Biochemist: Our target is a bacterial RusA family endodeoxyribonuclease, which cuts DNA crossover junctions. The site is a patch of helices and loops, and the binder is an antibody Fv.

Target: MLPFEFIVTGSPVSLQTNNRTLLQNWKAKVRQAALDRLPVGASPIITPVRVIIAHYYKRQPPDIDNIIKPIIDGLNLVVYADDKQVTDLIVKRRNLKSLVNVQTIPAIIAQAFANDEPFVYVKIDVASEPFEL

Starting Fv: VH: EVQLVESGGGLVQPGGSLRLSCAASGFDINYFIMTWVRQAPGKGLEWIGYIKIKFDRIYYASWAKSRSTISRDTSKNTVYLQMGSLRAEDMAVYYCARSAGGPLTALGAWGQGTTVTVSS VL: AIRMTQSPSSFSASTGDRVTITCQASESVSSLLSWYQQKPGKAPKLLIYYAKRLQSGVPSRFSGSGSGTDFTLTISSLQPEDFATYYCAQADPDDENQQVFGGGTKVEIK

Backbone model:
Amino acid sequence: MLPFEFIVTGSPVSLQTNNRTLLQNWKAKVRQAALDRLPVGASPIITPVRVIIAHYYKRQPPDIDNIIKPIIDGLNLVVYADDKQVTDLIVKRRNLKSLVNVQTIPAIIAQAFANDEPFVYVKIDVASEPFEL
Amino acid sequence: EVQLVESGGGLVQPGGSLRLSCAASGFDINYFIMTWVRQAPGKGLEWIGYIKIKFDRIYYASWAKSRSTISRDTSKNTVYLQMGSLRAEDMAVYYCARSAGGPLTALGAWGQGTTVTVSS
Amino acid sequence: AIRMTQSPSSFSASTGDRVTITCQASESVSSLLSWYQQKPGKAPKLLIYYAKRLQSGVPSRFSGSGSGTDFTLTISSLQPEDFATYYCAQADPDDENQQVFGGGTKVEIK
């Protein structure tokens, strides 16, 4: 079932927040967005994976390294069996204001982009070949 | 043809211990989460813990942590539960269950259970 | 730890009735909730997973709904083989991967 892709609307919550409820609600939102896209009868992934996270923001995004773990944890036992499977991680941050005149938009992003509100794109794919840098 | 067969139940004394086996057939336990659940007479289901076999990660209910050990022997396709310091409230049918083929958090296959009786 | 409160604990019903059983979590939880059916002397059987998804081989008269703290199992038209005890179970991978069962709901023939 790889690659597996989904969108989470809203702004990601930083791992460093003091608000445990806000963090847990964000993790639950990530998990629900994945569940809504998961094919009926899909087998969980038990092999190494590459995770791509792209935060499309309007202003004042969290530090890029602080949005990783809540998203990875939200997918545990849903998309993959264990977070030890995440061997490759690519994290991107994109300012929505700087995305003018874009003619080709991936279909999965197009609807979220048209709403002009922050969102997170997530992709889980097979891990890279051992020597691919 | 998926089967889980629990064994090792019987009569034990208070303060004693149990060692239960769950022999699996029709699937490789390495690809699933294997779970222990118990049910006291006339009572509901109570989760004990589980093991992610491929990742060697084991999780226990808070009440079970201090006196329980879940383990496996992949060459025999078998998981085990050891529990010490047994009390009357540990009298139950003990079930082994496997995660469902899709959802890891659901228990899709169950054994028929093995009964542990704790003497008074 | 999360507690699951299941209601009612028991009730009587007739064949053909629409039956609703609820589970309430002590804190907001994800949709990692399952429903099980257990007949006397038998092991439980999975009915519903991810709150709303029907397990393969389970009749379509069973359905699940809810999110957050409140979850519901519905049997649209009760059949003779549906008289059993029903359990919900919540898994939370963010709370040491705890799994917690509800106390059960016994559906008896009227």

Structural biologist: All structures and binding effects here are predictions, not experimental findings. Numbering is sequential along each chain; antibody residues carry VH or VL, and the rest are the target's.

Biochemist: VH Lys52 salt-bridges Asp82 and hydrogen-bonds to Ala81's backbone. After editing it to Gln, does binding go down?

Structural biologist: No, predicted binding goes up, making this mutant our baseline. Gln keeps only the backbone bond, so the salt bridge seems dispensable.

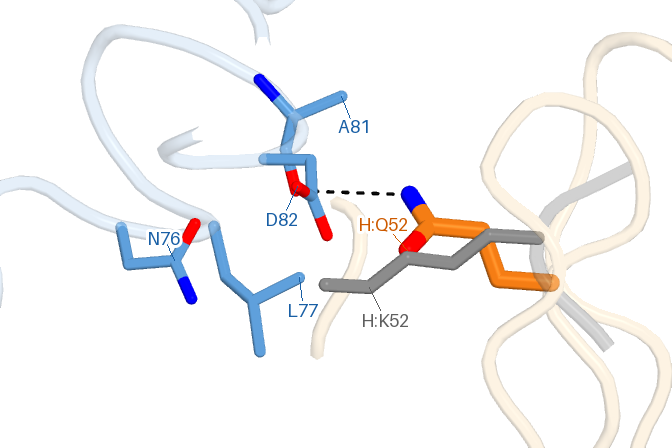
VH Lys52 (gray) to Gln (orange) is shown beside target Ala81 and Asp82 (blue). The close-ups each come from a single predicted structure, whose polar contacts are dashed; the text counts only contacts that most of the models share.

Biochemist: Take VH Phe55 to Lys, VH Gly102 to Glu and VL Arg53 to Tyr. Phe contacts Ala81, Asp82, Lys84 and Gln85; Gly grazes Ala42 through Pro44; Arg hydrogen-bonds to the Leu35, Leu38 and Pro39 backbone. Would this beat the baseline?

Structural biologist: Probably not; it is predicted to fall far short. No reliable placement emerges to explain why.

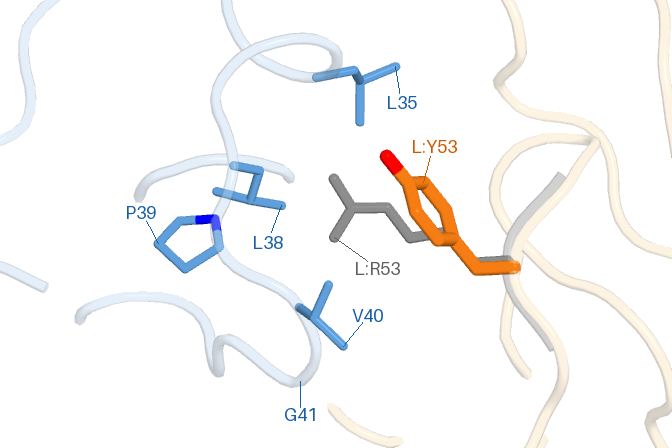
VL Arg53 to Tyr is overlaid on the baseline pose near Leu35, Leu38 and Pro39.

Biochemist: Label VH Phe55 to Ser, VH Thr105 to Met and VL Pro93 to Asp: gain, loss or neutral? Thr touches Leu77, and Pro touches Arg31.

Structural biologist: A large predicted loss. Met still meets Leu77, but Ser and Asp make no lasting contact, suggesting the lost packing matters.

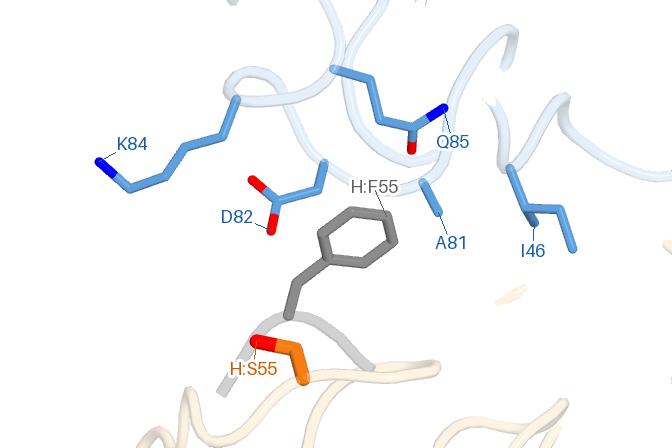
VH Phe55 to Ser appears with Ala81, Asp82 and Gln85.

Biochemist: Would VH Tyr31 to Leu, VH Phe55 to Thr and VL Asp94 to Lys mature affinity? Tyr rests against Ile46, and Asp salt-bridges Arg31.

Structural biologist: No, predicted affinity erodes sharply, and the binding geometry is uncertain. Losing the Phe ring and putting positive charge near Arg31 may both contribute.

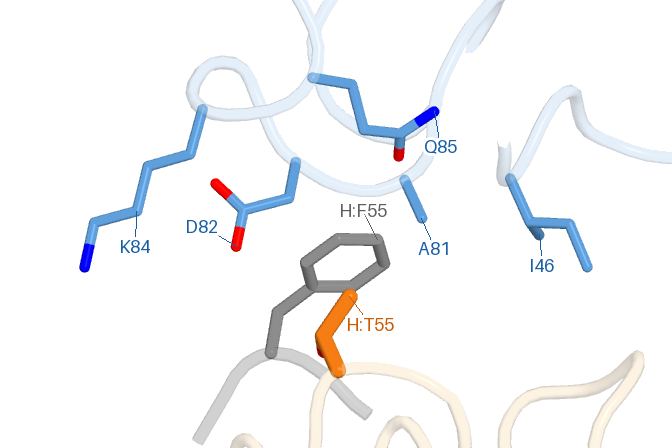
VH Phe55 to Thr appears with Ile46, Asp82 and Gln85.

Biochemist: Does binding drop after VH Gln52 to Met, VL Tyr50 to Trp and VL Pro93 to Trp? Tyr lies against Leu35 and Leu38.

Structural biologist: Yes, modelled binding drops steeply. Both tryptophans keep the old partners, but Met cannot make Gln's hydrogen bond to Ala81, one possible cause.

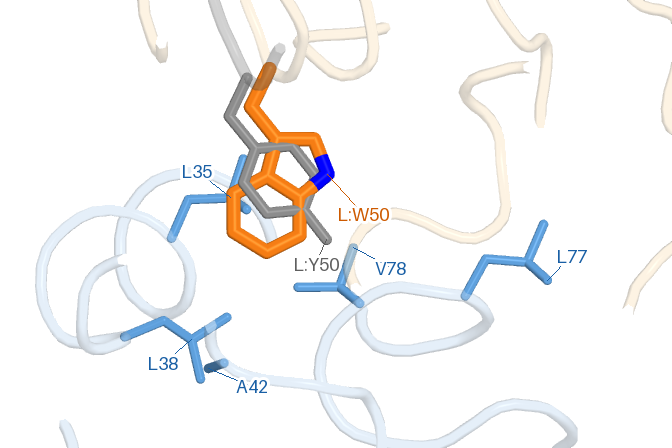
VL Tyr50 to Trp appears with Leu35 and Leu38.

Biochemist: Would VH Gln52 to Arg, VH Gly101 to Pro and VH Gly102 to Glu beat the baseline? VH Gly101's backbone hydrogen-bonds to Ser43.

Structural biologist: Probably not; it is expected to trail badly. Arg salt-bridges Asp82 and Glu reaches Gly41, but the lost hydrogen bonds to Ala81 and Ser43 may count for more.

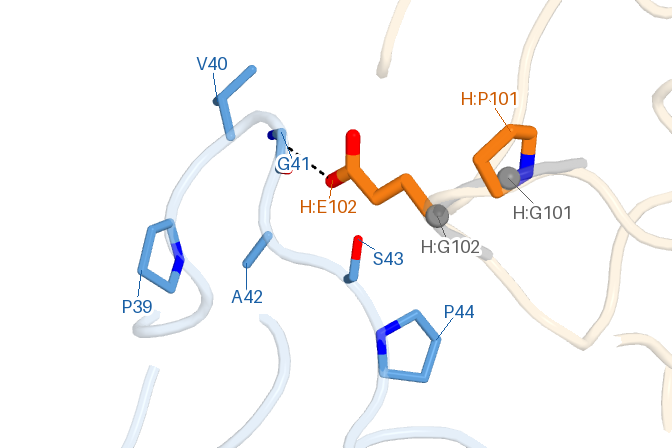
VH Gly101 to Pro and VH Gly102 to Glu appear with Gly41 and Ser43.

Biochemist: Gain, loss or neutral for VH Phe55 to Tyr, VL Ala91 to Leu and VL Pro93 to Leu? Ala has no regular target partner.

Structural biologist: A predicted gain, and all three carry forward. Tyr lies against Asp82 and Lys84 and hydrogen-bonds to Gln85. VL Leu93 spans Arg31 and Leu77, while VH Ile33 now meets Leu77 and VL Leu91 brushes it. Covering that hydrophobic residue may help, even as Ile46 contacts disappear.

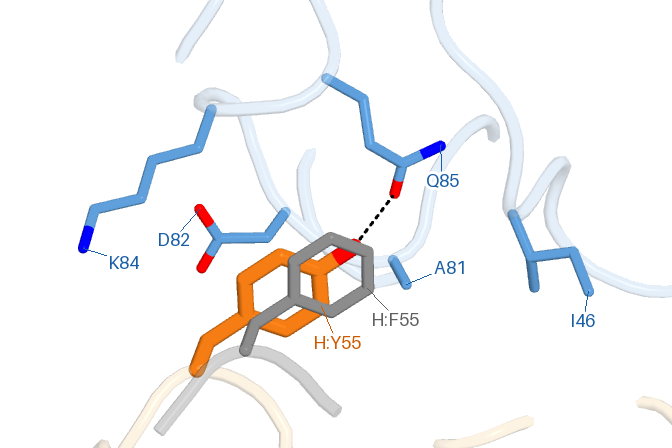
VH Phe55 to Tyr appears with Asp82, Lys84 and Gln85.

Biochemist: Would VH Gly101 to Glu, VH Gly102 to Gln, VH Pro103 to Ala and VL Asp95 to His mature affinity? Neither Pro nor Asp consistently touches the target.

Structural biologist: Yes, predicted affinity matures, and this becomes the baseline. Glu keeps the backbone bond to Ser43, Gln settles against Gly41 and Ala42, Ala skims Pro44, and His stays unengaged. Fuller contact with that loop is plausibly the reason, though no edit is isolated.

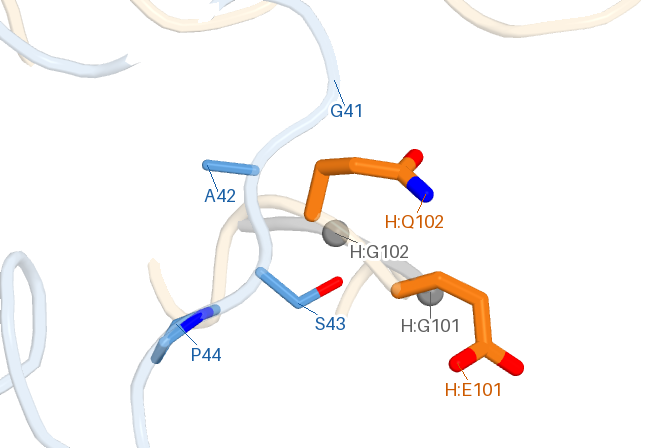
VH Gly101 to Glu and VH Gly102 to Gln appear with Gly41, Ala42 and Ser43.

Biochemist: Does binding fall with VH Glu101 to Val, VL Tyr50 to Leu, VL Leu93 to Thr and VL Asp94 to Tyr? Asp currently touches Gln24 as well as Arg31.

Structural biologist: Yes, computed binding falls a long way. Val retains the Ser43 bond, and the new Thr and Tyr hydrogen-bond to Arg31. However, VL Leu50 misses Leu38 and VL Arg53 loses its Leu35 bond, perhaps loosening that patch.

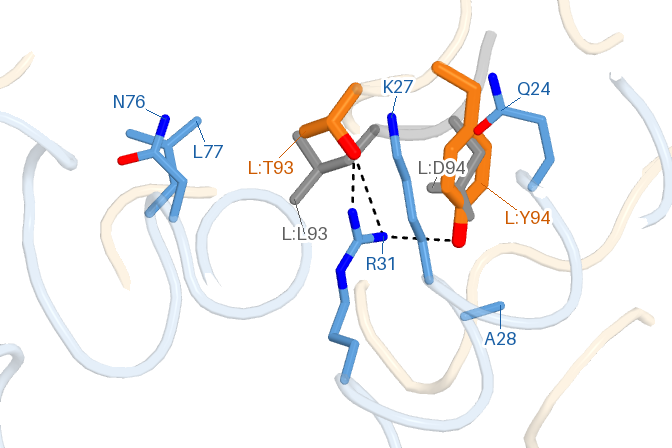
VL Leu93 to Thr and VL Asp94 to Tyr appear with Lys27, Arg31 and Leu77.

Biochemist: Would VH Tyr55 to Ile, VL Ser31 to Ala and VL Arg53 to Gln beat the baseline? Ser hydrogen-bonds to Gln32 through side chain and backbone.

Structural biologist: Probably not; it is predicted to fall short. Ile loses Lys84, Ala keeps only the backbone bond, and Gln merely grazes Val40, perhaps too short to replace Arg's hydrogen bonds.

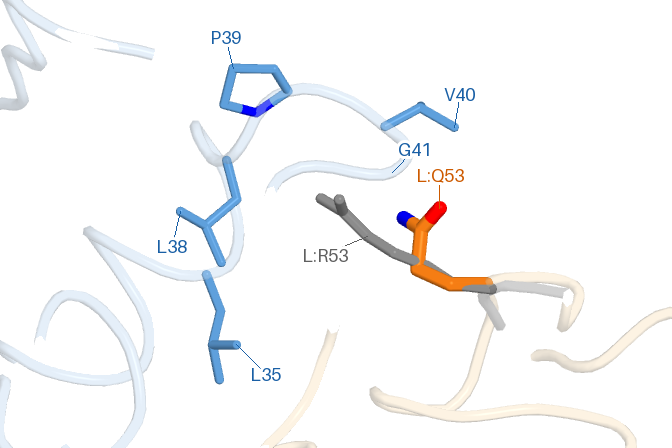
VL Arg53 to Gln appears with Leu35, Leu38, Pro39 and Val40.

Biochemist: How would you label VH Ile33 to Gly, VH Leu104 to Glu, VL Ser30 to Tyr and VL Leu93 to Gln? VH Leu104 nestles against Pro44, Leu77 and Ala81; Ser hydrogen-bonds to Arg31.

Structural biologist: A predicted loss. Gly leaves Leu77, Glu misses Pro44, and Tyr trades Arg31 for Ala28. Gln bonds to Arg31 and Asn76, but polar contacts apparently cannot replace hydrophobic cover around Leu77.

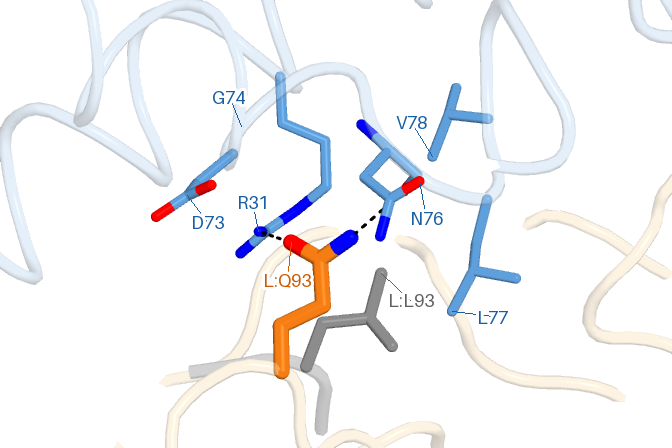
VL Leu93 to Gln appears with Arg31, Asn76 and Leu77.

Biochemist: Are VH Arg57 to Trp, VH Leu104 to Ile and VL Ser30 to Tyr affinity-maturing together? Arg salt-bridges Asp82, close to the like-charged Lys84.

Structural biologist: No, computed affinity erodes severely. With no trustworthy complex, the cause stays open.

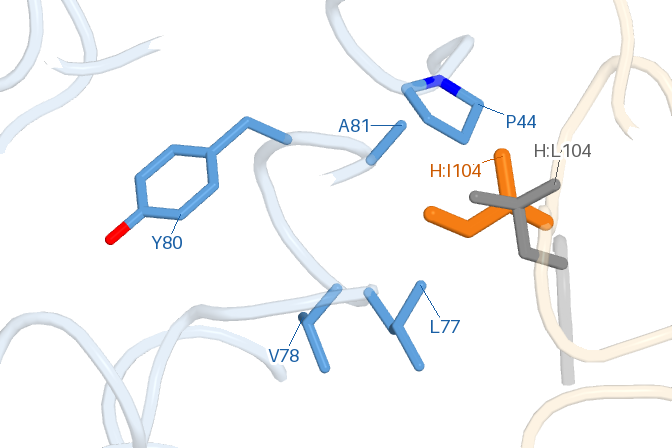
VH Leu104 to Ile appears with Pro44, Leu77 and Ala81.

Biochemist: Does binding go down with VH Gln52 to Tyr, VH Tyr55 to Ile, VL Ser30 to Tyr and VL Ser31 to Lys? Their current partners include Ala81, Asp82, Arg31 and Gln32, respectively.

Structural biologist: Yes, far down in the prediction, with no dependable placement. Larger side chains may crowd the hydrogen-bonding positions.

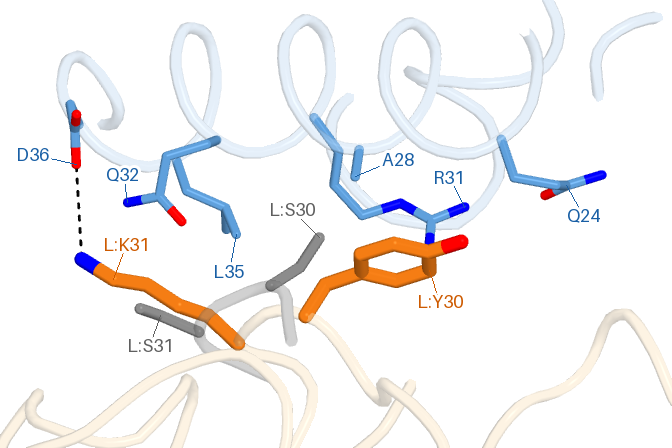
VL Ser30 to Tyr and VL Ser31 to Lys appear with Arg31 and Gln32.

Biochemist: Would VL Leu32 to Arg alone beat the baseline? Leu sits against Arg31 and Leu35.

Structural biologist: Probably not; it is predicted to lag far behind, its geometry unresolved. Arg likely spoils hydrophobic packing and repels Arg31.

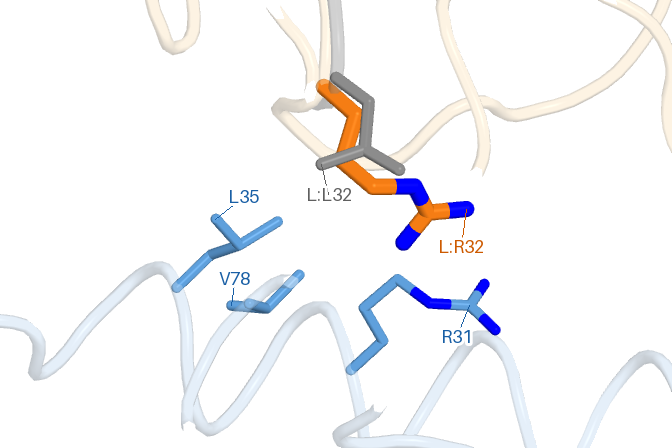
VL Leu32 to Arg is overlaid on the baseline pose near Arg31 and Leu35.

Biochemist: Gain, loss or neutral for VL Asp94 to Ile, where Asp contacts Gln24 and Arg31?

Structural biologist: About neutral in the prediction, so the baseline stays. Ile keeps Gln24 without the salt bridge, suggesting that bridge adds little.

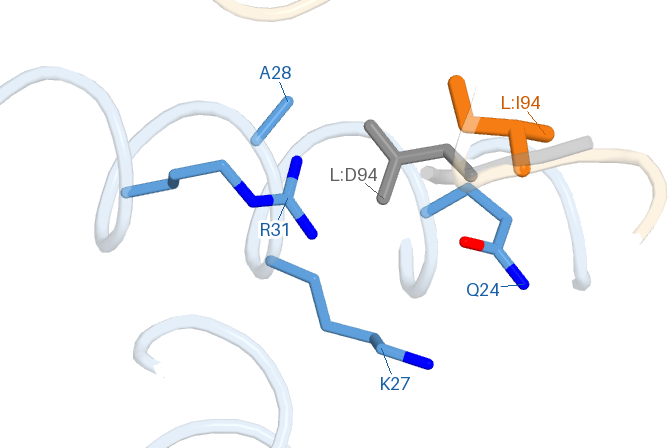
VL Asp94 to Ile appears with Gln24 and Arg31.

Biochemist: Which design is best overall?

Structural biologist: The one combining VH Gln52, Tyr55, Glu101, Gln102 and Ala103 with VL Leu91, Leu93 and His95. It is predicted to bind far better than the start.

Final Fv: VH: EVQLVESGGGLVQPGGSLRLSCAASGFDINYFIMTWVRQAPGKGLEWIGYIQIKYDRIYYASWAKSRSTISRDTSKNTVYLQMGSLRAEDMAVYYCARSAEQALTALGAWGQGTTVTVSS VL: AIRMTQSPSSFSASTGDRVTITCQASESVSSLLSWYQQKPGKAPKLLIYYAKRLQSGVPSRFSGSGSGTDFTLTISSLQPEDFATYYCAQLDLDHENQQVFGGGTKVEIK

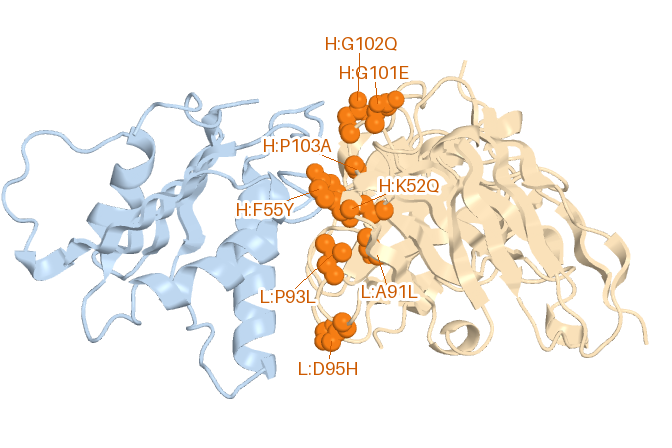
The final complex shows the target pale blue, the binder pale orange and edited side chains as orange spheres.

Biochemist: So what does this target want?

Structural biologist: The predictions favor aliphatic side chains around Leu77, from VH Ile33, VH Leu104 and VL Leu93, and hydrophobic cover over Leu35, from VL Leu32 and VL Tyr50. They favor an aromatic at VH 55, small polar residues at VL 30 and 31, and hydrogen bonds to target backbone from VH Gln52 and VL Arg53. VH 101 and 102 are best kept against the Gly41 to Ser43 loop.

Most of this is inferred from combined edits. Single edits suggest that salt bridges at VH 52 and VL 94 are optional, and give the clearest warning: avoid Arg at VL 32.